Mutating a minibinder against a Streptomyces Ig-like domain-containing protein

Our target is an Ig-like domain-containing protein from Streptomyces, possibly just one domain of it: MLASVSAGPAGAAGVNTADCRTPGGGAGGTLNWGYTGKTKLGLVGLSAHDLTADGAWVRVRLDIVTGSGKRVTYSWRANRDGAGTTKRWKTYASESSGIVSARVEAQKVKGSSPVSSCYSRKAYNPYY

We start from this minibinder: MLELAELDISGLSPWARDFLSWLLDWYNELRSSSSSSSEEQAALASIILEAYRRIAEREKEEKE

Backbone model:
Amino acid sequence: MLASVSAGPAGAAGVNTADCRTPGGGAGGTLNWGYTGKTKLGLVGLSAHDLTADGAWVRVRLDIVTGSGKRVTYSWRANRDGAGTTKRWKTYASESSGIVSARVEAQKVKGSSPVSSCYSRKAYNPYY
Amino acid sequence: MLELAELDISGLSPWARDFLSWLLDWYNELRSSSSSSSEEQAALASIILEAYRRIAEREKEEKE
Repeated sequence: MLASVSAGPAGAAGVNTADCRTPGGGAGGTLNWGYTGKTKLGLVGLSAHDLTADGAWVRVRLDIVTGSGKRVTYSWRANRDGAGTTKRWKTYASESSGIVSARVEAQKVKGSSPVSSCYSRKAYNPYY
Repeated sequence: MLELAELDISGLSPWARDFLSWLLDWYNELRSSSSSSSEEQAALASIILEAYRRIAEREKEEKE
């Protein structure tokens, strides 16, 4: 049995899936990924899950470690559509020094104030 | 070998159908794009097939 069983939908999705839930369970994020080279995530799928009806909204972002060891965080993607909703985005990432790993960060936000956050497990690049 | 054309998602939960449809739409976008590579297409196909297998197995268990 997986000790890190995530909220149902995202946790059942497959091999190239990493997710997290904030403490208290109000927000979640999912990363689906496909590495296409040492320097490139040709496929990045991000999902933002809003799990509670408390006026908060959810944001997610891609968070990588480059070949030089630097942490790079990408633009936030917002789900403001209300509790019980999921929004998804398709994108990509490239870094000239290489991409060693990627993960999703999710935050529950009230107004403009982030109130909790989580990080998924790291997705390591087999081409690196 | 299960192929994407053979997938039947009609018996899955609404969430599962929404998620897998989103991935399949993405795959079709890549296939029609002149800028996508065969590696990207193959990677996404693999992601979809594994997602389908895991979701179908989990939802079958929930019905038992």

All structures and binding effects here are computed predictions, and none has been measured.

We begin with E29Y+R54E+I55L, one mutation in the binder's first helix and two in its second. The starting binder has no reliable placement on the target, so the old residues have no known partners. Following these mutations, the complex shows impaired predicted binding. It remains unplaced, so no contact explains why.

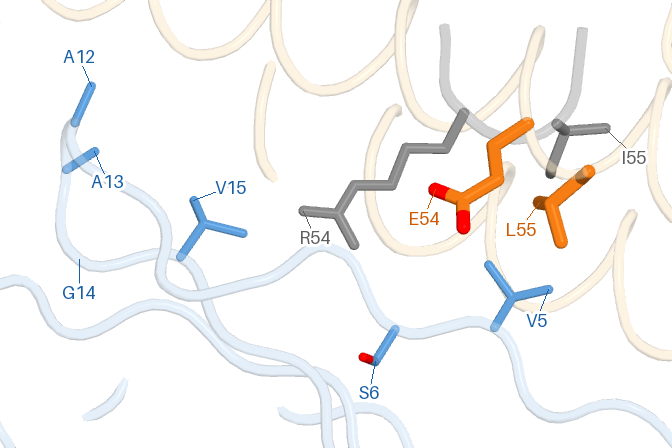
R54E and I55L near target Val5, Ser6 and Ala12 to Val15, with old side chains gray, new ones orange and target residues blue. In every panel, a dashed line is a polar contact in that particular model; the text goes by what most predictions agree on, which may be fewer bonds.

Still from the starting parent, W15S+W22E+I47N makes two first-helix tryptophans and a second-helix isoleucine polar. The predicted binding verdict: worsened. The pose stays uncertain, though lost hydrophobic surface is a plausible cause.

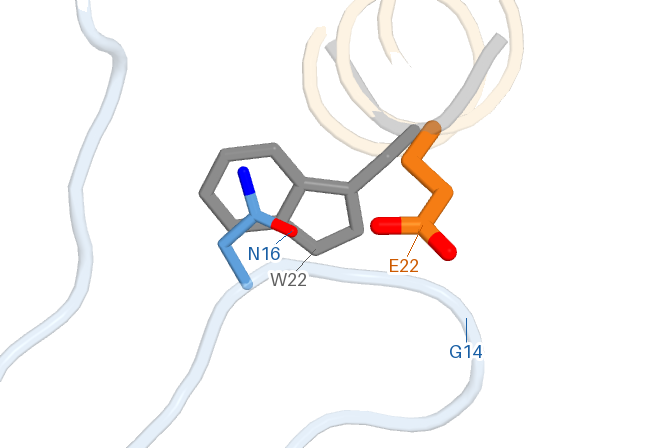
W22E near target Gly14 and Asn16, with the old binder laid onto the new pose.

Now take W22V alone. The target is expected to be bound worse than by the parent. Valine is still hydrophobic, so the large ring itself may matter, although valine also suits helices less well.

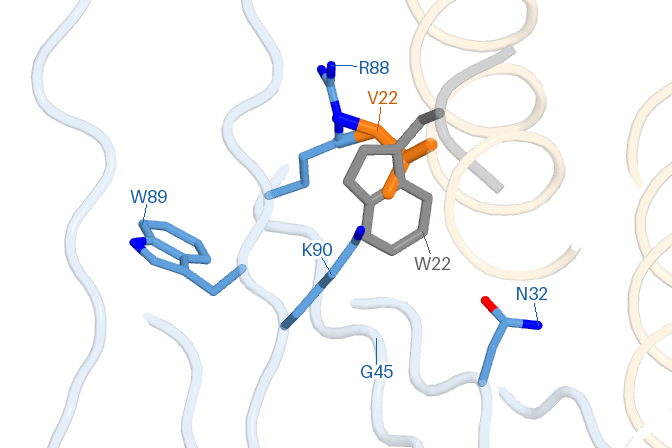
W22V with target Asn32, Gly45, Arg88, Trp89 and Lys90.

W15L+I55M+R58H changes both helices. With these mutations, predicted affinity stays about where it was, so we keep the parent. Binder Met55 rests against target Ala13, while the new Leu15 and His58 find no lasting partner.

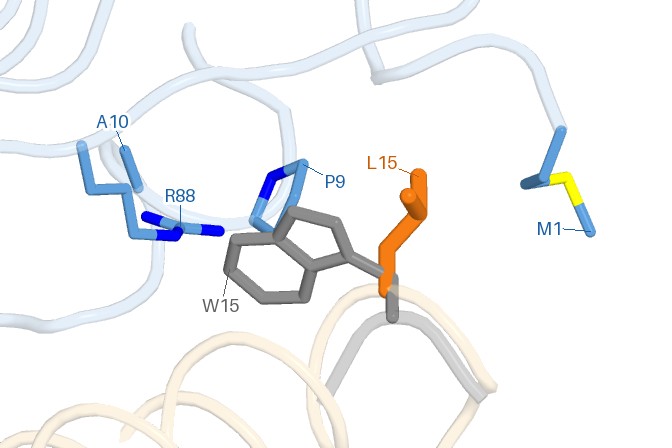
W15L with target Met1, Pro9, Ala10 and Arg88.

D18N+L44M+R54I removes a charge from each helix and swaps leucine for methionine. The computed verdict on this design is inconsequential. It has no settled pose to interpret, and the parent stays.

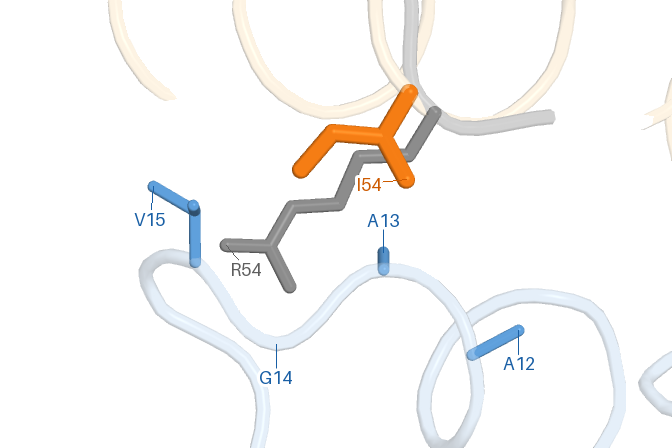
R54I with target Ala12 to Val15.

W15D+W26Y+R54H replaces two first-helix tryptophans and a second-helix arginine. The predicted affinity trails that of the parent. Losing aromatic surface may be responsible, but we have no dependable contacts to check.

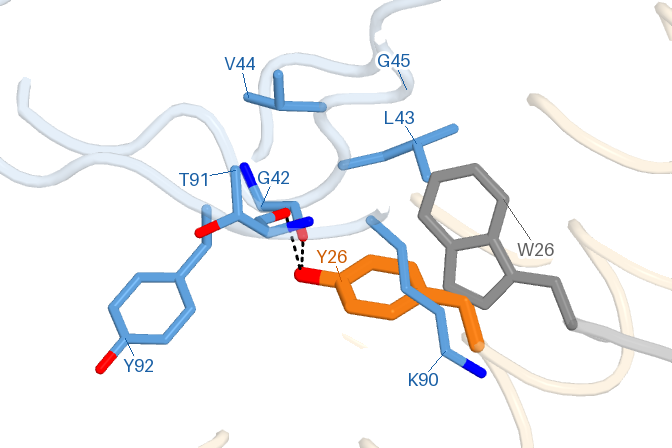
W26Y with target Gly42 to Gly45 and Lys90 to Tyr92.

W22I+W26E+A51F takes two aromatic side chains from the first helix and adds one to the second. Following this exchange, the modelled complex shows impaired binding, again without a clear pose. That fits the result for W22V, though any of the three could contribute.

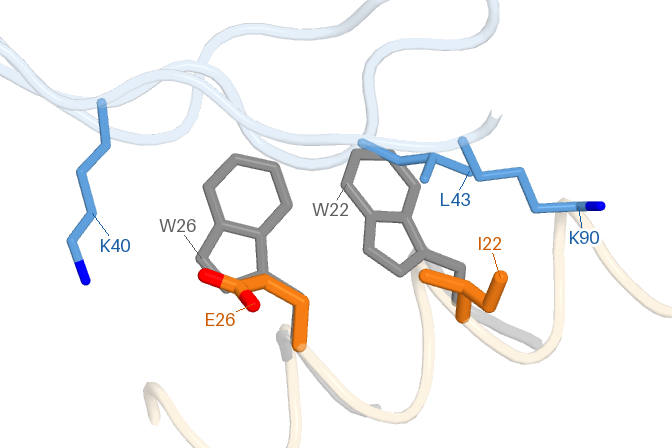
W22I and W26E near target Lys40, Leu43 and Lys90, with the old binder laid onto the new pose.

R31N+S32G+S38E alters the helix ends flanking the binder's turn. The predicted binding verdict: steady. The binder is still unplaced, and we carry none of these forward.

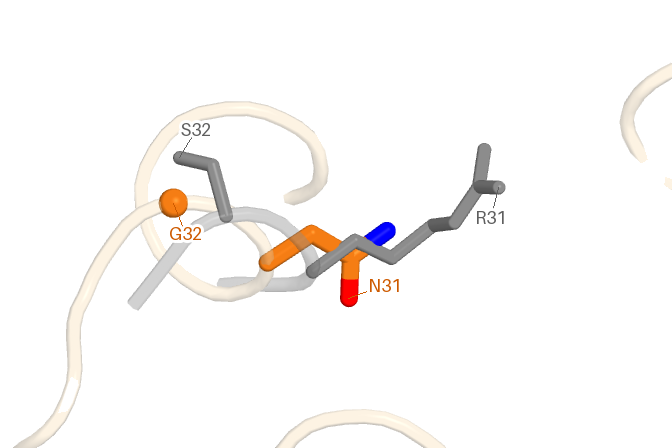
R31N and S32G, with no target residue close enough to draw.

W22E+W26L+I55M returns to binder Trp22 and Trp26 and adds a second-helix methionine. The target is predicted to be bound worse than by the parent. Contacts remain unclear, but every replacement of Trp22 so far has come with a loss.

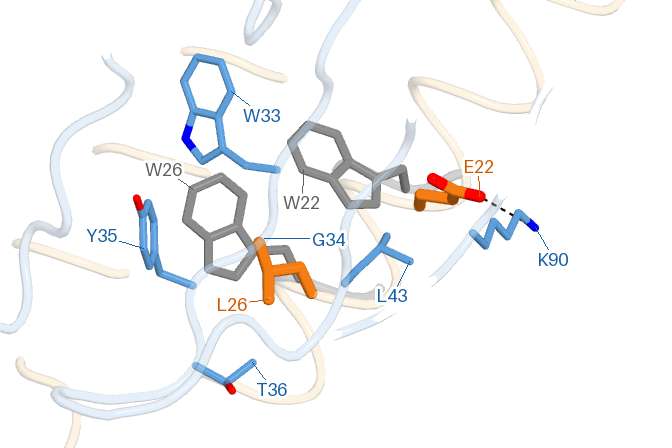
W22E and W26L near target Trp33 to Thr36, Leu43 and Lys90, with the old binder laid onto the new pose.

F19E puts an acid in place of a first-helix phenylalanine whose partners are unknown. With this mutation, predicted affinity increases greatly, and the design becomes the parent. The binder now takes a defined position, with its Glu19 hydrogen bonding to target Asn32. A carboxylate can accept a bond from that amide in a way phenylalanine cannot, which may help fix one orientation.

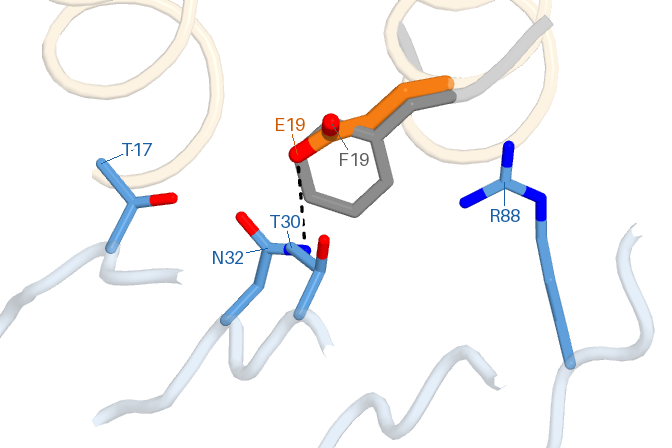
F19E near target Thr17, Thr30, Asn32 and Arg88, with the old binder laid onto the new pose.

Next is E29Y+L44S+S46M. In the parent, binder Glu29 forms a salt bridge with target Lys90, binder Leu44 grazes target Leu43, and binder Ser46 lies against target Val15. The computed verdict is strongly detrimental. The defined pose disappears, perhaps through the lost charge pair, the lost hydrophobic contact or crowding by methionine.

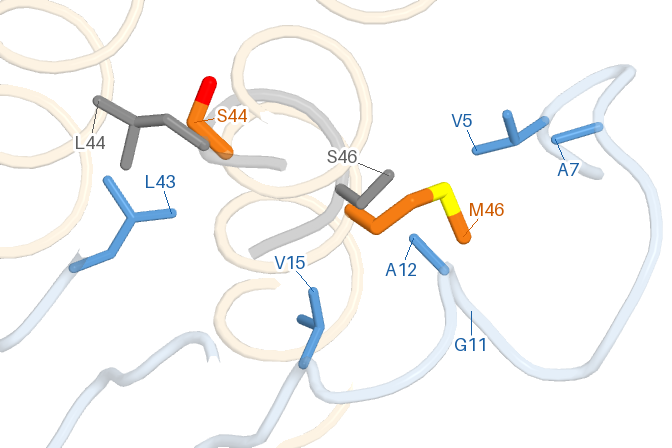
S46M and L44S with target Val5, Ala12, Val15 and Leu43.

Consider M1Q+W15L+R58K. The binder's terminal Met1 brushes target Ala7, its Trp15 skims target Asp19, Arg21 and Arg88, and its Arg58 pairs with target Asp19. The predicted affinity far exceeds that of the parent, so we carry all three forward. Binder Gln1 has no stable contact, Lys58 keeps the salt bridge, and Leu15 lightly meets target Arg21, His49, Thr86 and Arg88. Leucine may fit this patch more easily, but it cannot take sole credit, and an earlier design containing W15L made little difference.

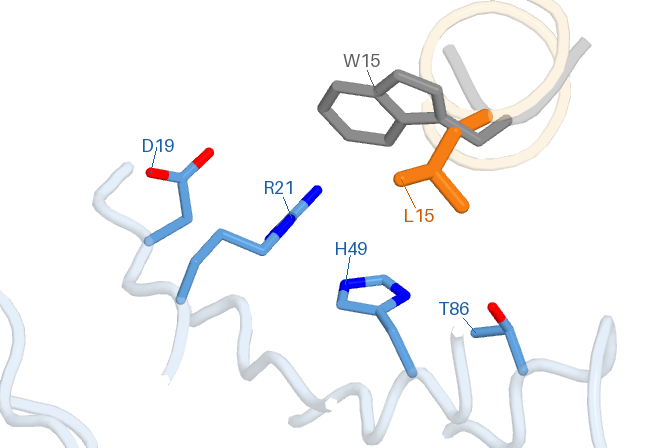
W15L with target Asp19, Arg21, His49 and Thr86.

I47T changes a second-helix residue nestled among target Val15, Asn32, Trp33 and Leu43. Following it, the complex shows severely impaired predicted binding. Binder Thr47 meets target Asn16 and hydrogen bonds to the backbone of target Trp33, and the pose shifts. Binder Ala43 gains target Gly34, but binder Ala51 and Arg54 leave target Thr17, and the Lys58 salt bridge breaks. Isoleucine's nonpolar bulk probably holds the whole helix in register.

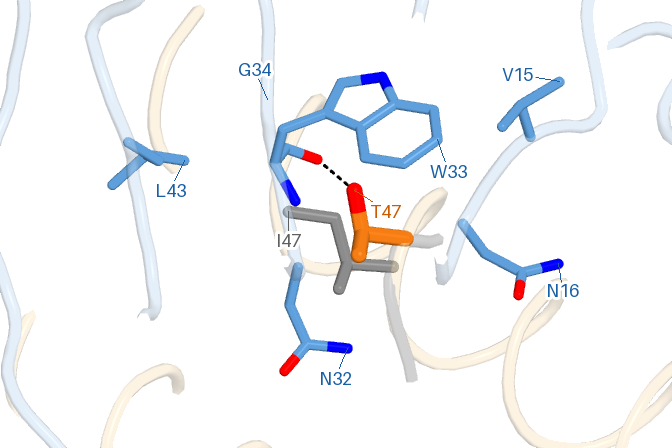
I47T with target Val15, Asn16, Asn32, Trp33, Gly34 and Leu43.

L15A+A43P+K58H alters binder Leu15, with its light contacts around target His49, binder Ala43, just reaching target Val15 and Leu43, and binder Lys58, paired with target Asp19. The predicted binding verdict: much worsened. No reliable pose survives. Proline may distort the second helix, alanine has less reach, and mostly neutral histidine is a poor substitute in a salt bridge.

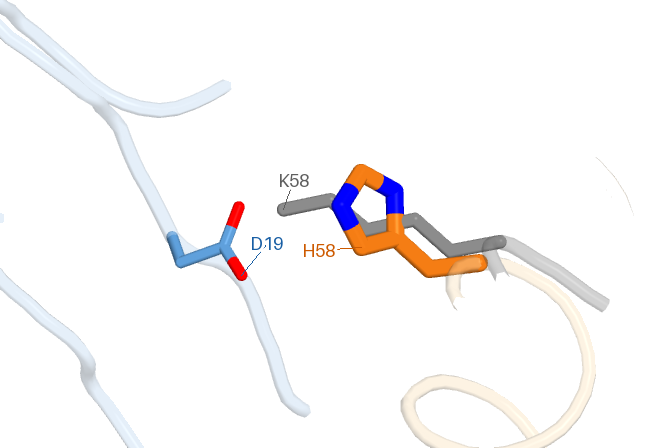
K58H near target Asp19, with the variant laid onto the earlier design's pose.

In D18P+I47T+E50H, we change binder Asp18, which pairs with target Arg88, binder Ile47 in its hydrophobic seat, and binder Glu50, which grazes target Thr17. The target is expected to be bound far worse than by the parent. The placement becomes uncertain. I47T was costly alone, and proline probably adds helix strain to the loss of a charge pair.

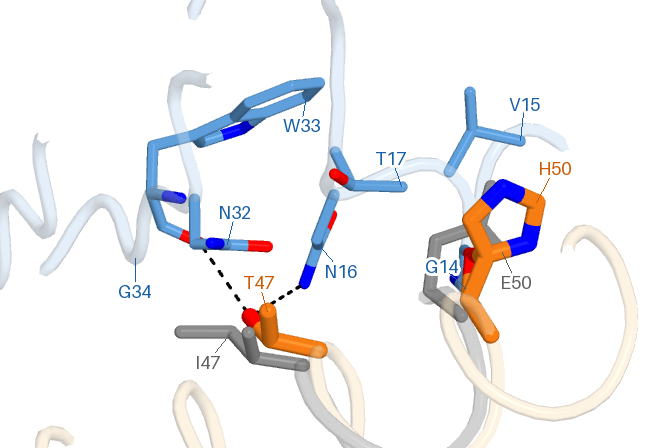
I47T and E50H with target Gly14 to Thr17 and Asn32 to Gly34.

E39H+I47Y+R54Q runs along the second helix. Binder Glu39 has no regular partner, Ile47 sits as before, and Arg54 lies against target Thr17 and bonds to its backbone, close to the like charge of target Arg121. With these mutations, predicted affinity decreases sharply, and the pose is undefined. Tyrosine may be too large or polar for isoleucine's place, though this design does not isolate it.

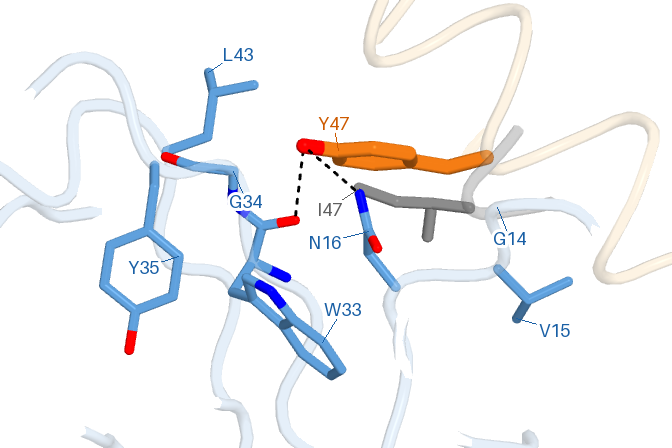
I47Y with target Val15, Asn16, Trp33, Gly34 and Leu43.

E50N alone shortens and neutralizes the binder glutamate at the edge of target Thr17. The computed verdict is detrimental. Yet binder Asn50 now rests on target Val15, and binder Glu19 adds contact with target Thr30, a hydrogen bond to target Ser47 and a salt bridge with target Arg88. These contacts do not explain the loss.

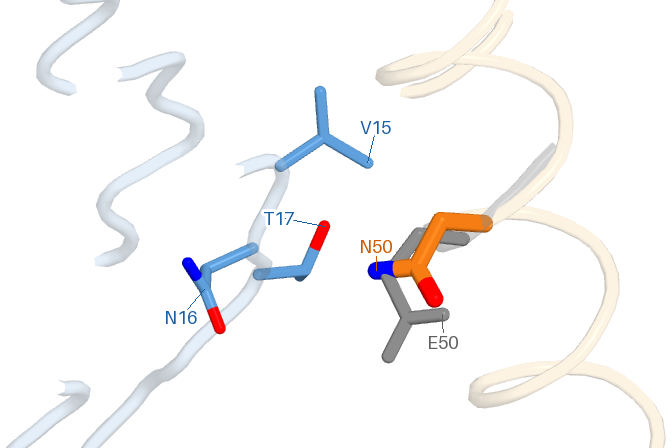
E50N with target Val15, Asn16 and Thr17.

E40Y+S46R+I47V changes binder Glu40, which brushes target Leu43, and binder Ser46 and Ile47, which share target Val15. The predicted affinity trails far behind the parent's. In a shifted pose, binder Tyr40 lies on target Ala13 and Val15, binder Arg46 just reaches target Ala12, and binder Arg54 no longer packs against target Thr17. Of isoleucine's target partners, Val47 keeps only Val15, so even one carbon less may underfill the site, although the two bulkier mutations could also move the helix.

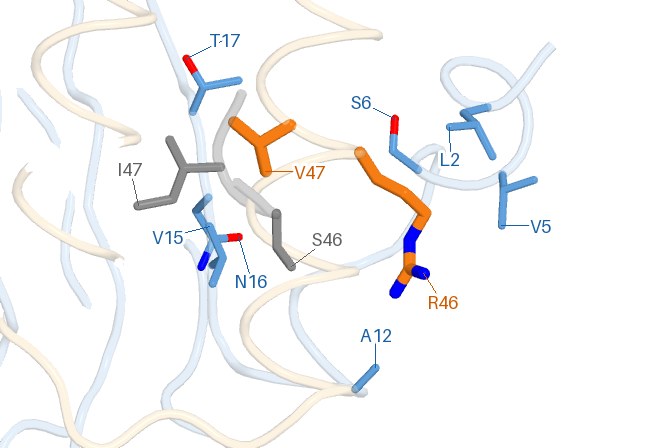
I47V and S46R with target Val5, Ala12 and Val15 to Thr17.

Now take A43L+E50N+R54Y. Binder Ala43 skims target Val15 and Leu43, while binder Glu50 and Arg54 adjoin target Thr17, the arginine near target Arg121. Following these mutations, the complex shows improved predicted binding, and we keep them. Binder Leu43 packs against target Gly42 and Leu43, and binder Tyr54 covers target Thr17 and hydrogen bonds to target Asp19. Binder Asn50 and Glu19 repeat the contacts seen with E50N, while binder Ala51 leaves target Thr17. Since E50N alone was unfavorable, the gain probably depends on one or both of its companions, through fuller packing, the new hydrogen bond or relief of charge repulsion.

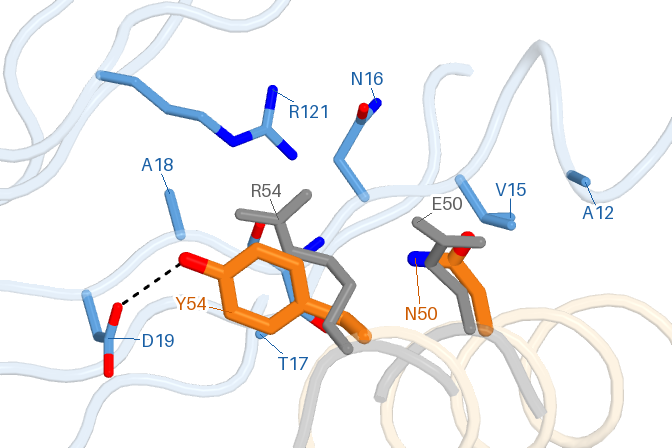
R54Y and E50N with target Val15, Thr17, Asp19 and Arg121.

That design is the best overall, predicted to bind far better than the start. It carries M1Q+W15L+F19E+A43L+E50N+R54Y+R58K: QLELAELDISGLSPLARDELSWLLDWYNELRSSSSSSSEEQALLASIILNAYRYIAEKEKEEKE

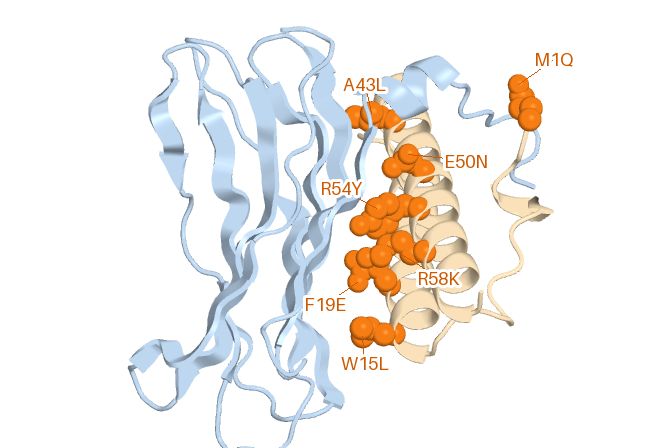
The whole final complex, with the target pale blue, the binder pale orange and side chains that differ from the start as orange spheres.

So what does this target want? On the binder's first helix, the predictions favor acids around large aromatics. Glu19, the one gain isolated by a single mutation, meets target Thr30, Asn32, Ser47 and Arg88. Binder Asp18 and Glu29 pair with target Arg88 and Lys90, respectively. Binder Trp22 and Trp26 cover the surface around target Gly45 and Lys90, and binder Leu15 rests on target His49.

On the second helix, they favor isoleucine at position 47, seated among target Val15, Asn32 to Gly34 and Leu43, with binder leucines 43 and 44 also against target Leu43. Further along, binder Tyr54 and Lys58 offer target Asp19 a hydrogen bond and a positive charge. The predictions argue against replacing binder Trp22 or Ile47, or making E50N alone. Less certainly, since those mutations came in groups, they also disfavor replacing binder Trp26, breaking the salt bridges or putting proline in either helix.